# Recognition of a Helicobacter Gcp-like Protein by a Minibinder

The target was a Gcp-like domain-containing protein from Helicobacter, possibly a single domain of it.

Target sequence: MYQIFIIPTSQPILIGIYKDYELESSHSLPSQLSESLIPFFVKLKAQGIAANNLYFVRGPGSFMALKLIYLFAKTMQITHNSNLFATHGFYFNSNSPIKAYGNSYFVLENNEITLKTYPTPPKIAPYTLPQRLNKSLFTETINPLYLLPPV

Starting binder sequence: NDDGLLDLTEEEFKEFARKVLKEVGLDDENLDKIVEILVDFWKKVRKKLKKGKNKKEVDDIIFELRMKAFAKIIKVFLENQ

Predicted structure:
């Protein structure tokens, strides 16, 4: 059974192909999510890889990336019986701060995401794909994790 | 062949698609455009599957049509950002 895990908030975008929750292949997509998703999924289809179990990072991050991955996930749900799971990105960037705006960053402490301001940019670890996809980190709550009010 | 989607009338599918996409937070104009793209997807799937196809043929048709629908949806989304 295959699982597709997408980190849309990473630069480059990361996609892991998992078989029975073990990493089978890693992919870095250098172009924008809007340009990369369709070609990637066409390639999976050509390889006979079932892409109906979708896992993704729902935020925090760039609002454009969050909206696009959510729109993709919902479209897959409507057009086929796709299973959708999401979580936050702190599990995949070594619990580094995630840029919000200006000198402010989201931080995860004691199971709570808060906004902190730094006088100089903090050290940020890159996103990485895990060797094993831990299902217990994900839920069916897939709406974008914006954490800021819209303007 | 997905029994849930193909058992719906056009109006039932449209209502389902609208309900699900309302959660995305699109404005009404973009929501309406994207829902119409999905209704067109659903009509094309129904038309092509009336010919008594096997499971692989069904899966290939749905895949092609859903990718085409998503390409149109992305275009609508990006043009209104």
């Amino acid at each position: 059974m295959y699982q597709i895990f997408i980190i849309p908030t990473s630069q480059p975008i990361l996609i892991g192909i998992y078989k029975d929750y073990e990493l089978e292949s890693s992919h870095s997509l250098p172009s924008q999510l809007s340009e990369s998703l369709i070609p990637f999924f066409v390639k999976l289809k050509a390889q006979g890889i079932a892409a109906n179990n979708l896992y993704f990072v729902r935020g925090p991050g760039s609002f454009m990336a969050l909206k696009l991955i959510y729109l993709f996930a919902k479209t897959m749900q409507i057009t086929h019986n796709s299973n959708l799971f999401a979580t936050h990105g702190f599990y995949f960037n070594s619990n580094s701060p995630i840029k919000a705006y200006g000198n402010s960053y989201f931080v995860l402490e004691n199971n709570e995401i808060t906004l902190k301001t730094y006088p100089t940019p903090p050290k940020i670890a890159p996103y990485t794909l895990p060797q094993r996809l831990n299902k217990s980190l994900f839920t069916e709550t897939i709406n974008p994790l914006y954490l800021l009010p819209p303007v | 062949n997905d029994d849930g989607l193909l058992d719906l009338t056009e109006e039932e599918f449209k209502e389902f698609a609208r309900k699900v996409l309302k959660e995305v937070g699109l404005d009404d104009e973009n929501l309406d455009k994207i829902v119409e793209i999905l209704v067109d997807f659903w009509k094309k799937v129904r038309k092509k599957l009336k010919k008594g196809k096997n499971k692989k043929e069904v899966d290939d048709i749905i895949f092609e049509l859903r990718m085409k629908a998503f390409a149109k949806i992305i275009k609508v989304f990006l043009e209104n950002q």

All structures and binding effects described here came from computation, not measurement.

## V24I

With V24I, the modelled complex seemed more loosely bound. In the binder's first helix, Val24 had rested against target Tyr70 and Lys74. Isoleucine kept Tyr70 but exchanged Lys74 for Leu71, and binder Ala17 lost contact with target Ile78. The extra carbon may have nudged the helix out of place, and valine was retained.

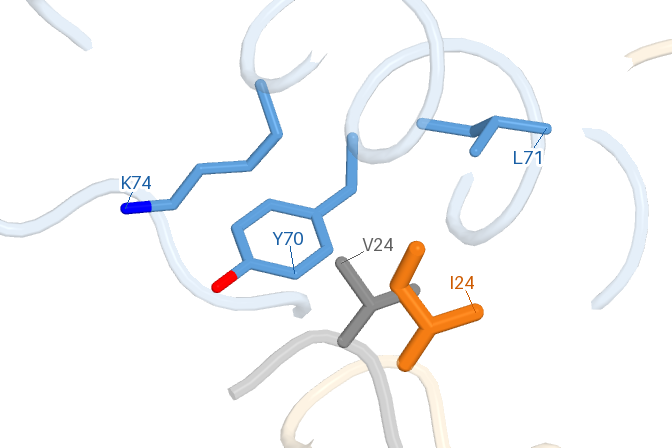
V24I beside target Tyr70, Leu71 and Lys74, with the old side chain gray, the new one orange and target residues blue. Here and below, any dashes link polar atoms that lie close in one sampled model; some don't hold up in repeat predictions, and the text doesn't count them.

## F70M

Within the binder, the F70M edit increased predicted affinity. Phe70, in the third helix, had lain among target Leu37, Ile38, Leu71, Phe72 and Thr75. Methionine gave up Leu37 and Leu71, kept the others and reached Met76, while binder Arg66 gained hydrogen bonds to target His80 and the backbone of Thr79. A flexible chain probably fitted this largely nonpolar pocket better than a rigid ring. This mutant became the parent sequence.

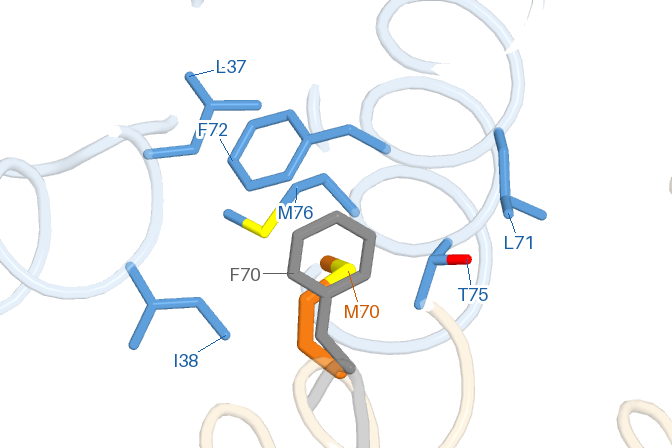
F70M among target Leu37, Ile38, Leu71, Phe72, Thr75 and Met76.

## N1S

When N1S was put into the binder, computed affinity rose. Asn1, at the tip of the amino-terminal loop, had only grazed target Asn81, and serine brushed both His80 and Asn81. The clearer gains lay elsewhere: binder Asp2 hydrogen-bonded to target His80, Ala17 regained target Ile78, and Glu23 formed a backbone hydrogen bond to target Tyr70, although Asp59 lost a salt bridge to target Lys45. A smaller first residue may have let the loop settle closer. The edit joined F70M in the parent sequence.

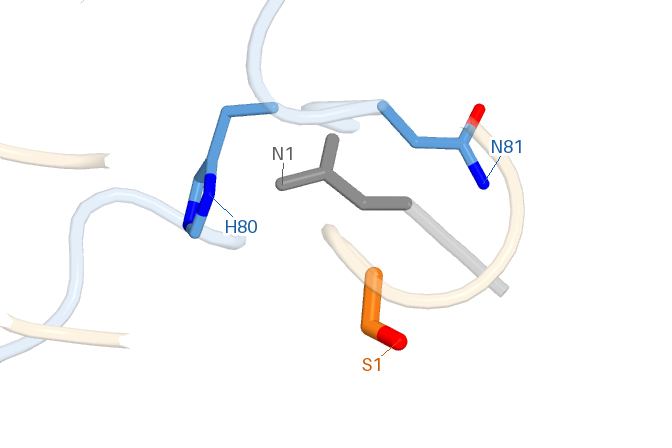
N1S near target His80 and Asn81, with the old binder laid onto the new pose.

## I62V

The I62V mutant marked a decline from the parent sequence in predicted affinity. Neither residue at this third-helix position had a lasting contact with the target. However, the links just gained by binder Asp2, Ala17 and Glu23 disappeared. Removing a methyl group might have loosened the binder's own packing, and isoleucine stayed.

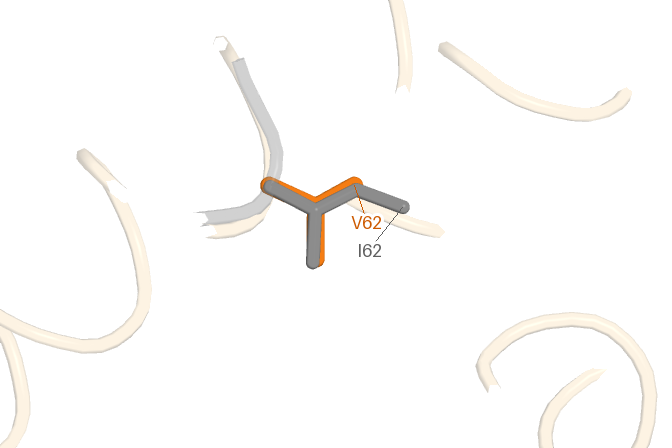
I62V, with no target residue close enough to be drawn.

## F77V

Predicted affinity for the F77V mutant went down sharply. Late in the third helix, binder Phe77 had spread across target Met64, Lys67, Leu68 and Leu71, whereas valine reached only Leu71. These side chains, including the hydrocarbon stem of the lysine, offered a broad nonpolar surface that valine was evidently too short to cover. The edit was discarded.

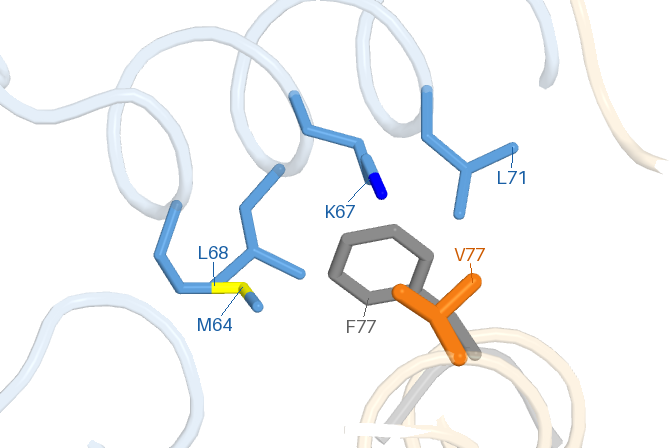
F77V facing target Met64, Lys67, Leu68 and Leu71.

## K68S

The binder carrying K68S was predicted to bind far less well than the parent sequence. Position 68, in the third helix, did not engage the target as either residue. The links through binder Asp2 and Ala17 were lost, and Glu23 rearranged against target Tyr70. Serine supports helices less well than lysine, which may have mattered, but the contacts left the size of the drop unexplained. Lysine was kept.

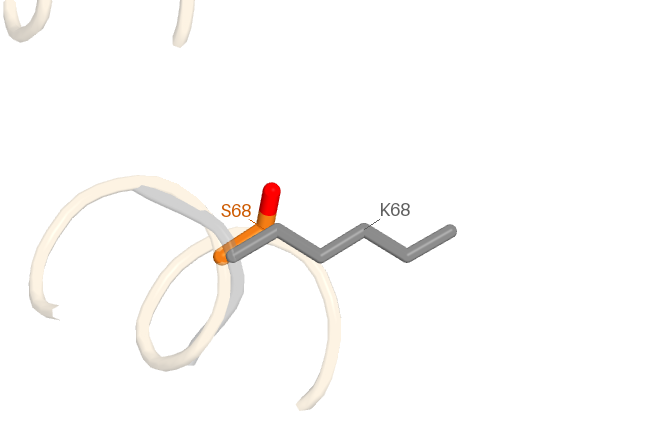
K68S, with no target residue near enough to appear.

## L78S

With L78S, the computed complex seemed much more loosely bound. Binder Leu78, near the end of the third helix, had leaned on target Ser34, which serine scarcely reached. Binder Arg66 also lost target Met76. Leucine probably supplied both nonpolar cover at the edge of the interface and support for the helix, so this small polar replacement was a poor substitute and was dropped.

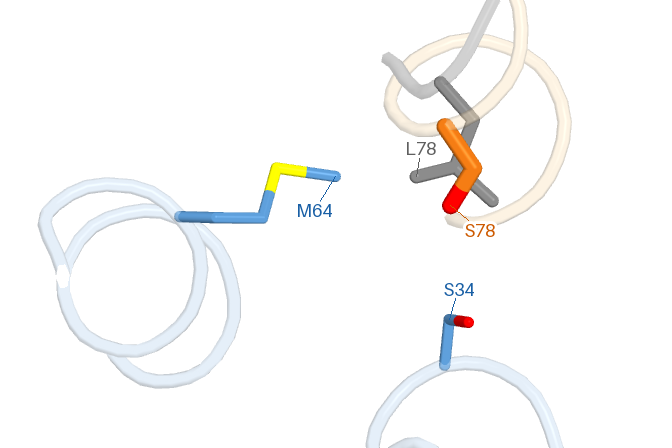
L78S near target Ser34 and Met64.

## I73L

The I73L edit greatly decreased the binder's predicted affinity. Ile73, in the third helix, had sat against target Leu71, while leucine met Thr75 instead. The two residues are isomers that branch at different carbons, so the result suggested that hydrophobicity alone was insufficient and that shape mattered. The parent sequence was unchanged.

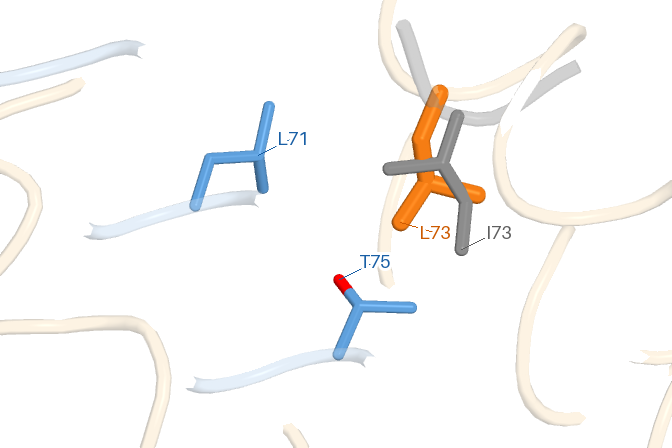
I73L beside target Leu71 and Thr75.

## F77Q

When F77Q was introduced, expected affinity fell steeply. The mutant could not be placed reliably on the target, so nothing could be said of glutamine's contacts. A polar amide was presumably ill suited to replace the binder's ring over target Met64, Lys67, Leu68 and Leu71. Taken with valine, it suggested that the site needed both bulk and nonpolar character, and Phe77 remained.

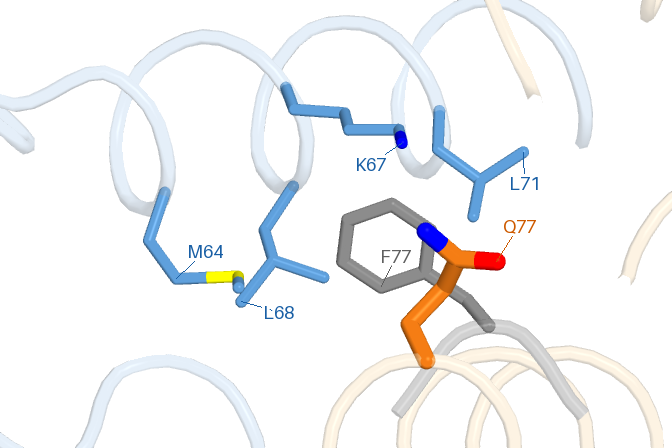
F77Q with target Met64, Lys67, Leu68 and Leu71.

## D2T

D2T brought no real departure from the parent sequence in predicted affinity. In the binder's terminal loop, Asp2 had hydrogen-bonded to target His80, whereas threonine only skimmed Thr79. The backbone bond from binder Glu23 to target Tyr70 also vanished. Both bonds thus appeared dispensable, making their loss a weak explanation for the declines in other mutants. The edit was not carried forward.

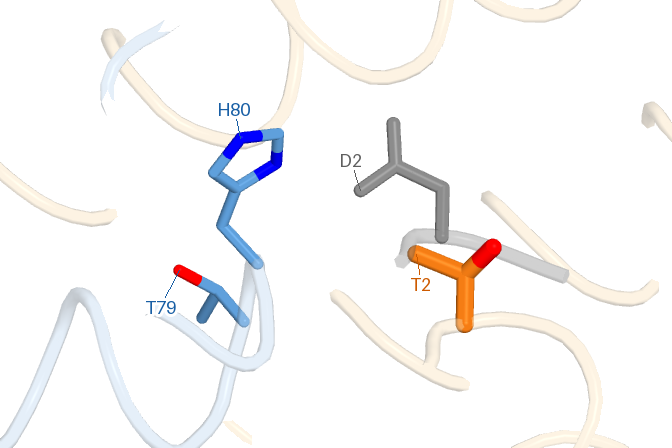
D2T near target Thr79 and His80.

## M67Y

Computed affinity for the M67Y mutant went down by a wide margin. Binder Met67, in the third helix, had touched target Ile38, and tyrosine added target Phe41 and Met76. Wider contact did not mean a better fit: the rigid ring and its hydroxyl may have crowded a nonpolar site, and binder Ala17 came away from target Ile78. Methionine was retained.

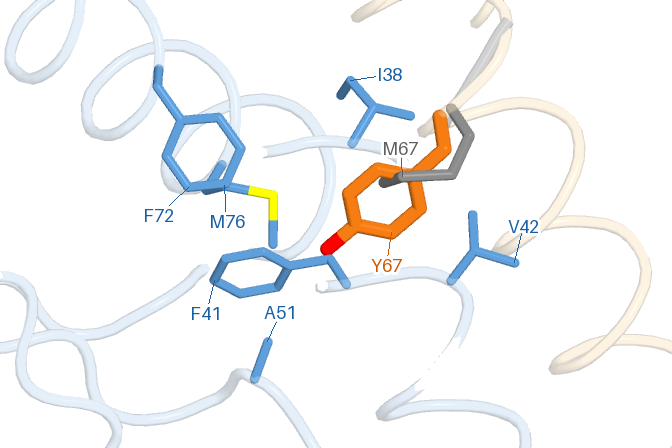
M67Y among target Ile38, Phe41, Val42, Phe72 and Met76.

## E23D

The binder carrying E23D roughly matched the parent sequence in predicted binding. Glu23, in the first helix, had made a salt bridge with target Lys74 and a backbone hydrogen bond to target Tyr70. Aspartate kept the salt bridge and both lay against and hydrogen-bonded to Tyr70. The shared negative charge probably made the two acids interchangeable, and glutamate stayed.

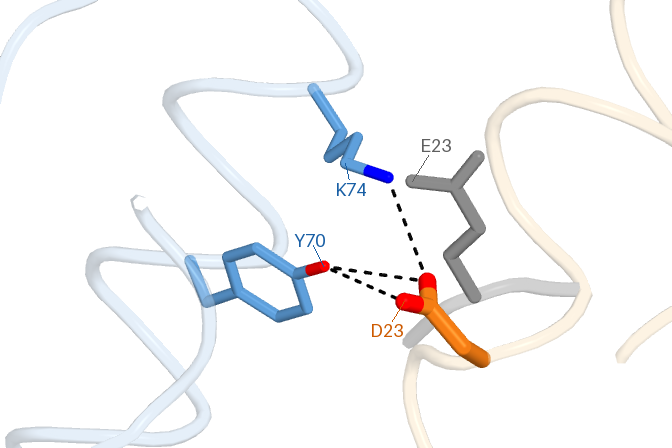
E23D beside target Tyr70 and Lys74.

## N54D

With N54D, the modelled complex seemed far more loosely bound. Position 54 lay in a binder loop just before the third helix, without persistent target contact in either form. The distant links through binder Asp2 and Ala17 lapsed again, but the contacts offered no clear cause. The new charge may have disturbed the loop, and the edit was set aside.

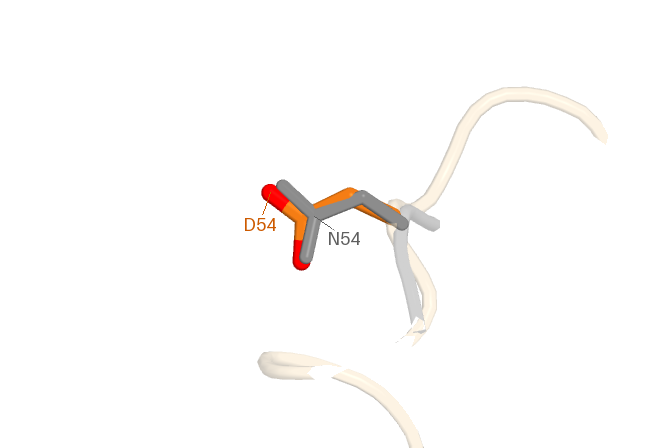
N54D, with no target residue within drawing range.

## I73A

Within the binder, the I73A edit markedly decreased predicted affinity. No trustworthy arrangement of the complex emerged, so the new contacts were unknown. Alanine lacked most of the side chain that had met target Leu71. Since leucine had also fared badly, the position seemed to need isoleucine's shape as well as its volume, and Ile73 was kept.

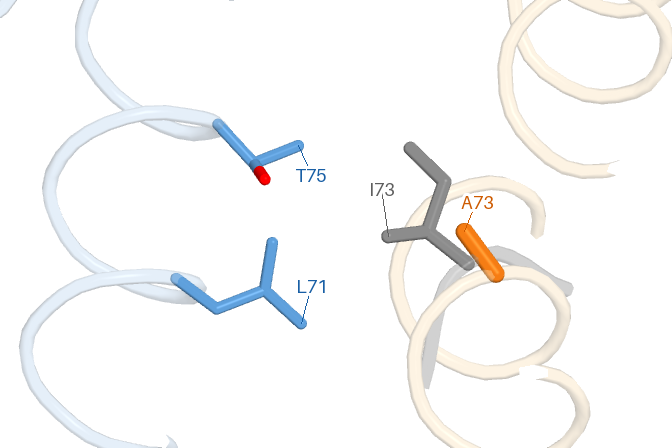
I73A with target Leu71 and Thr75.

## S1Y

When S1Y was put into the binder, predicted affinity fell heavily. Ser1 had lightly met target His80 and Asn81, but tyrosine found no stable partner. Binder Asp2 lost His80, while Asp3 came against Asn81. Serine had now surpassed both asparagine and tyrosine, consistent with a terminus that sat best when small, and it stayed.

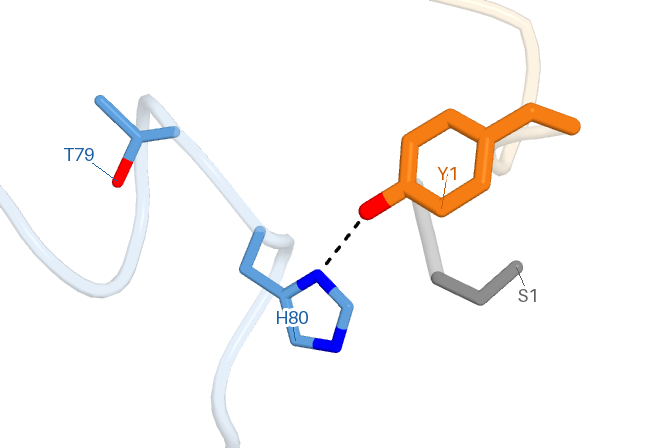
S1Y near target Thr79 and His80, with the old binder superposed on the new pose.

## F16Y

F16Y was an improvement over the parent sequence in computed affinity. In the binder's first helix, tyrosine rested on target Ile78 just as phenylalanine had. The gains came in the terminal loop, where binder Ser1 formed backbone hydrogen bonds to target Asn52 and Asn81, and Asp3 formed one to Asn81. The added hydroxyl may have helped position that loop, though it made no evident bond to the target itself. The edit entered the parent sequence.

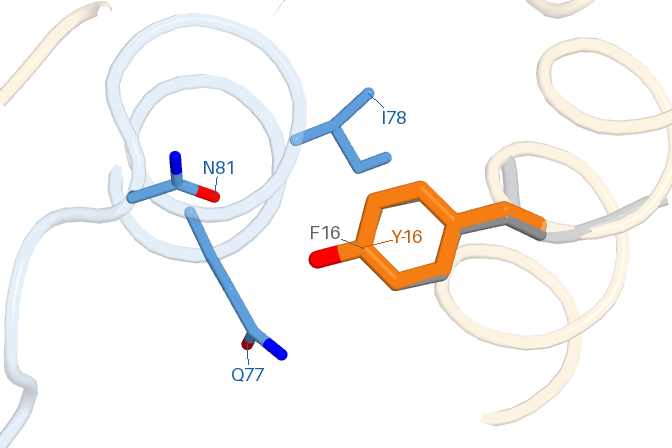
F16Y beside target Gln77, Ile78 and Asn81.

## F13M

Predicted affinity for the F13M mutant went down substantially. Binder Phe13, in the first helix, had pressed against target Ile78, which methionine hardly reached. Binder Leu5 moved onto Ile78, but Ser1 lost its backbone bonds to target Asn52, His80 and Asn81. The exchange that had helped at position 70 hurt here, perhaps because the ring both covered Ile78 and braced the terminal loop. Phenylalanine was retained.

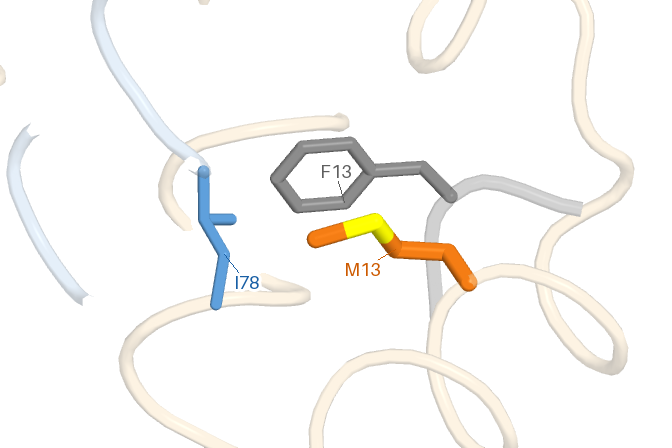
F13M beside target Ile78.

## D59N

The binder carrying D59N was expected to bind about as well as the parent sequence. Asp59, early in the third helix, had only glancing contact with target Lys45, and asparagine hydrogen-bonded to it. Binder Asp60 already paired with that lysine, which may explain why the charge at position 59 mattered little. The edit was not adopted.

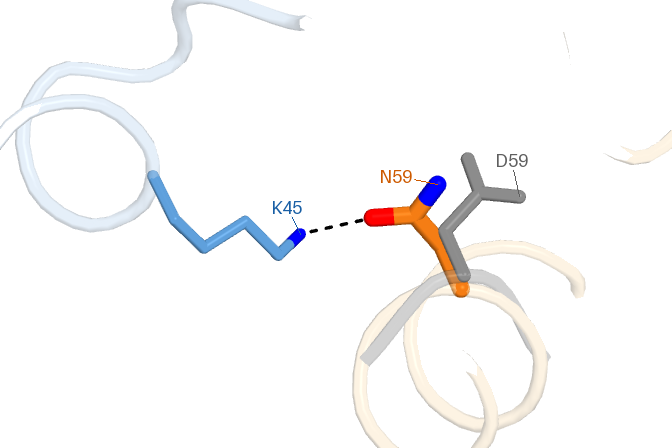
D59N beside target Lys45.

## The final design

The best design carried N1S+F16Y+F70M and was predicted to bind far better than the starting binder, with a confidently modelled interface.

Final binder sequence: SDDGLLDLTEEEFKEYARKVLKEVGLDDENLDKIVEILVDFWKKVRKKLKKGKNKKEVDDIIFELRMKAMAKIIKVFLENQ

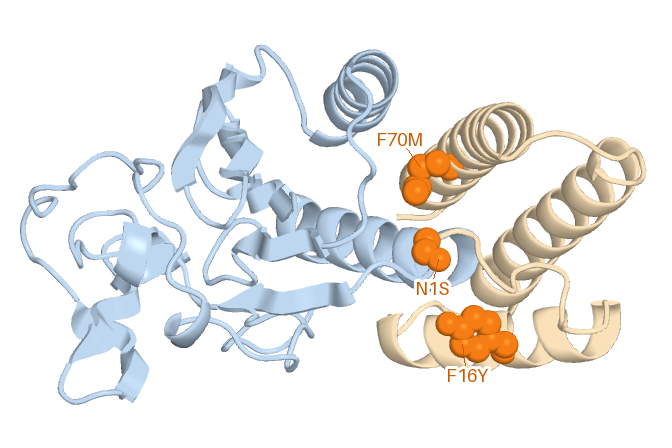
The whole final complex, with the target pale blue, the binder pale orange and the side chains that differ from the start as orange spheres.

## What the target wanted from a binder

The predictions favored closely fitted nonpolar side chains along the binder's third helix. These were a large aromatic Phe77 over target Met64, Lys67, Leu68 and Leu71, a β-branched Ile73 against target Leu71, and Leu78 by target Ser34. Around target Ile38, flexible methionines at binder positions 67 and 70 did better than the rings tried there.

Target Ile78 was a second anchor, enclosed by binder Phe13, Tyr16, Ala17, Val20, Leu21 and Leu38. Here the predictions favored a ring at position 13 and tyrosine over phenylalanine at 16. They also favored a small first residue, whose backbone could bond near target His80 and Asn81.

The polar rim was more forgiving. Either acid at binder position 23 paired with target Lys74, and positions 2 and 59 accepted neutral polar residues. Binder Asp60 and Arg66, which engaged target Lys45 and Thr79/His80 respectively, were never varied.

The predictions argued against shrinking or reshaping the third-helix anchors at positions 73, 77 and 78, making them polar, or adding bulk at binder positions 1, 24 and 67. They also argued against treating residues outside the interface as free to change, since the edits to binder Asn54, Ile62 and Lys68 all lowered computed affinity.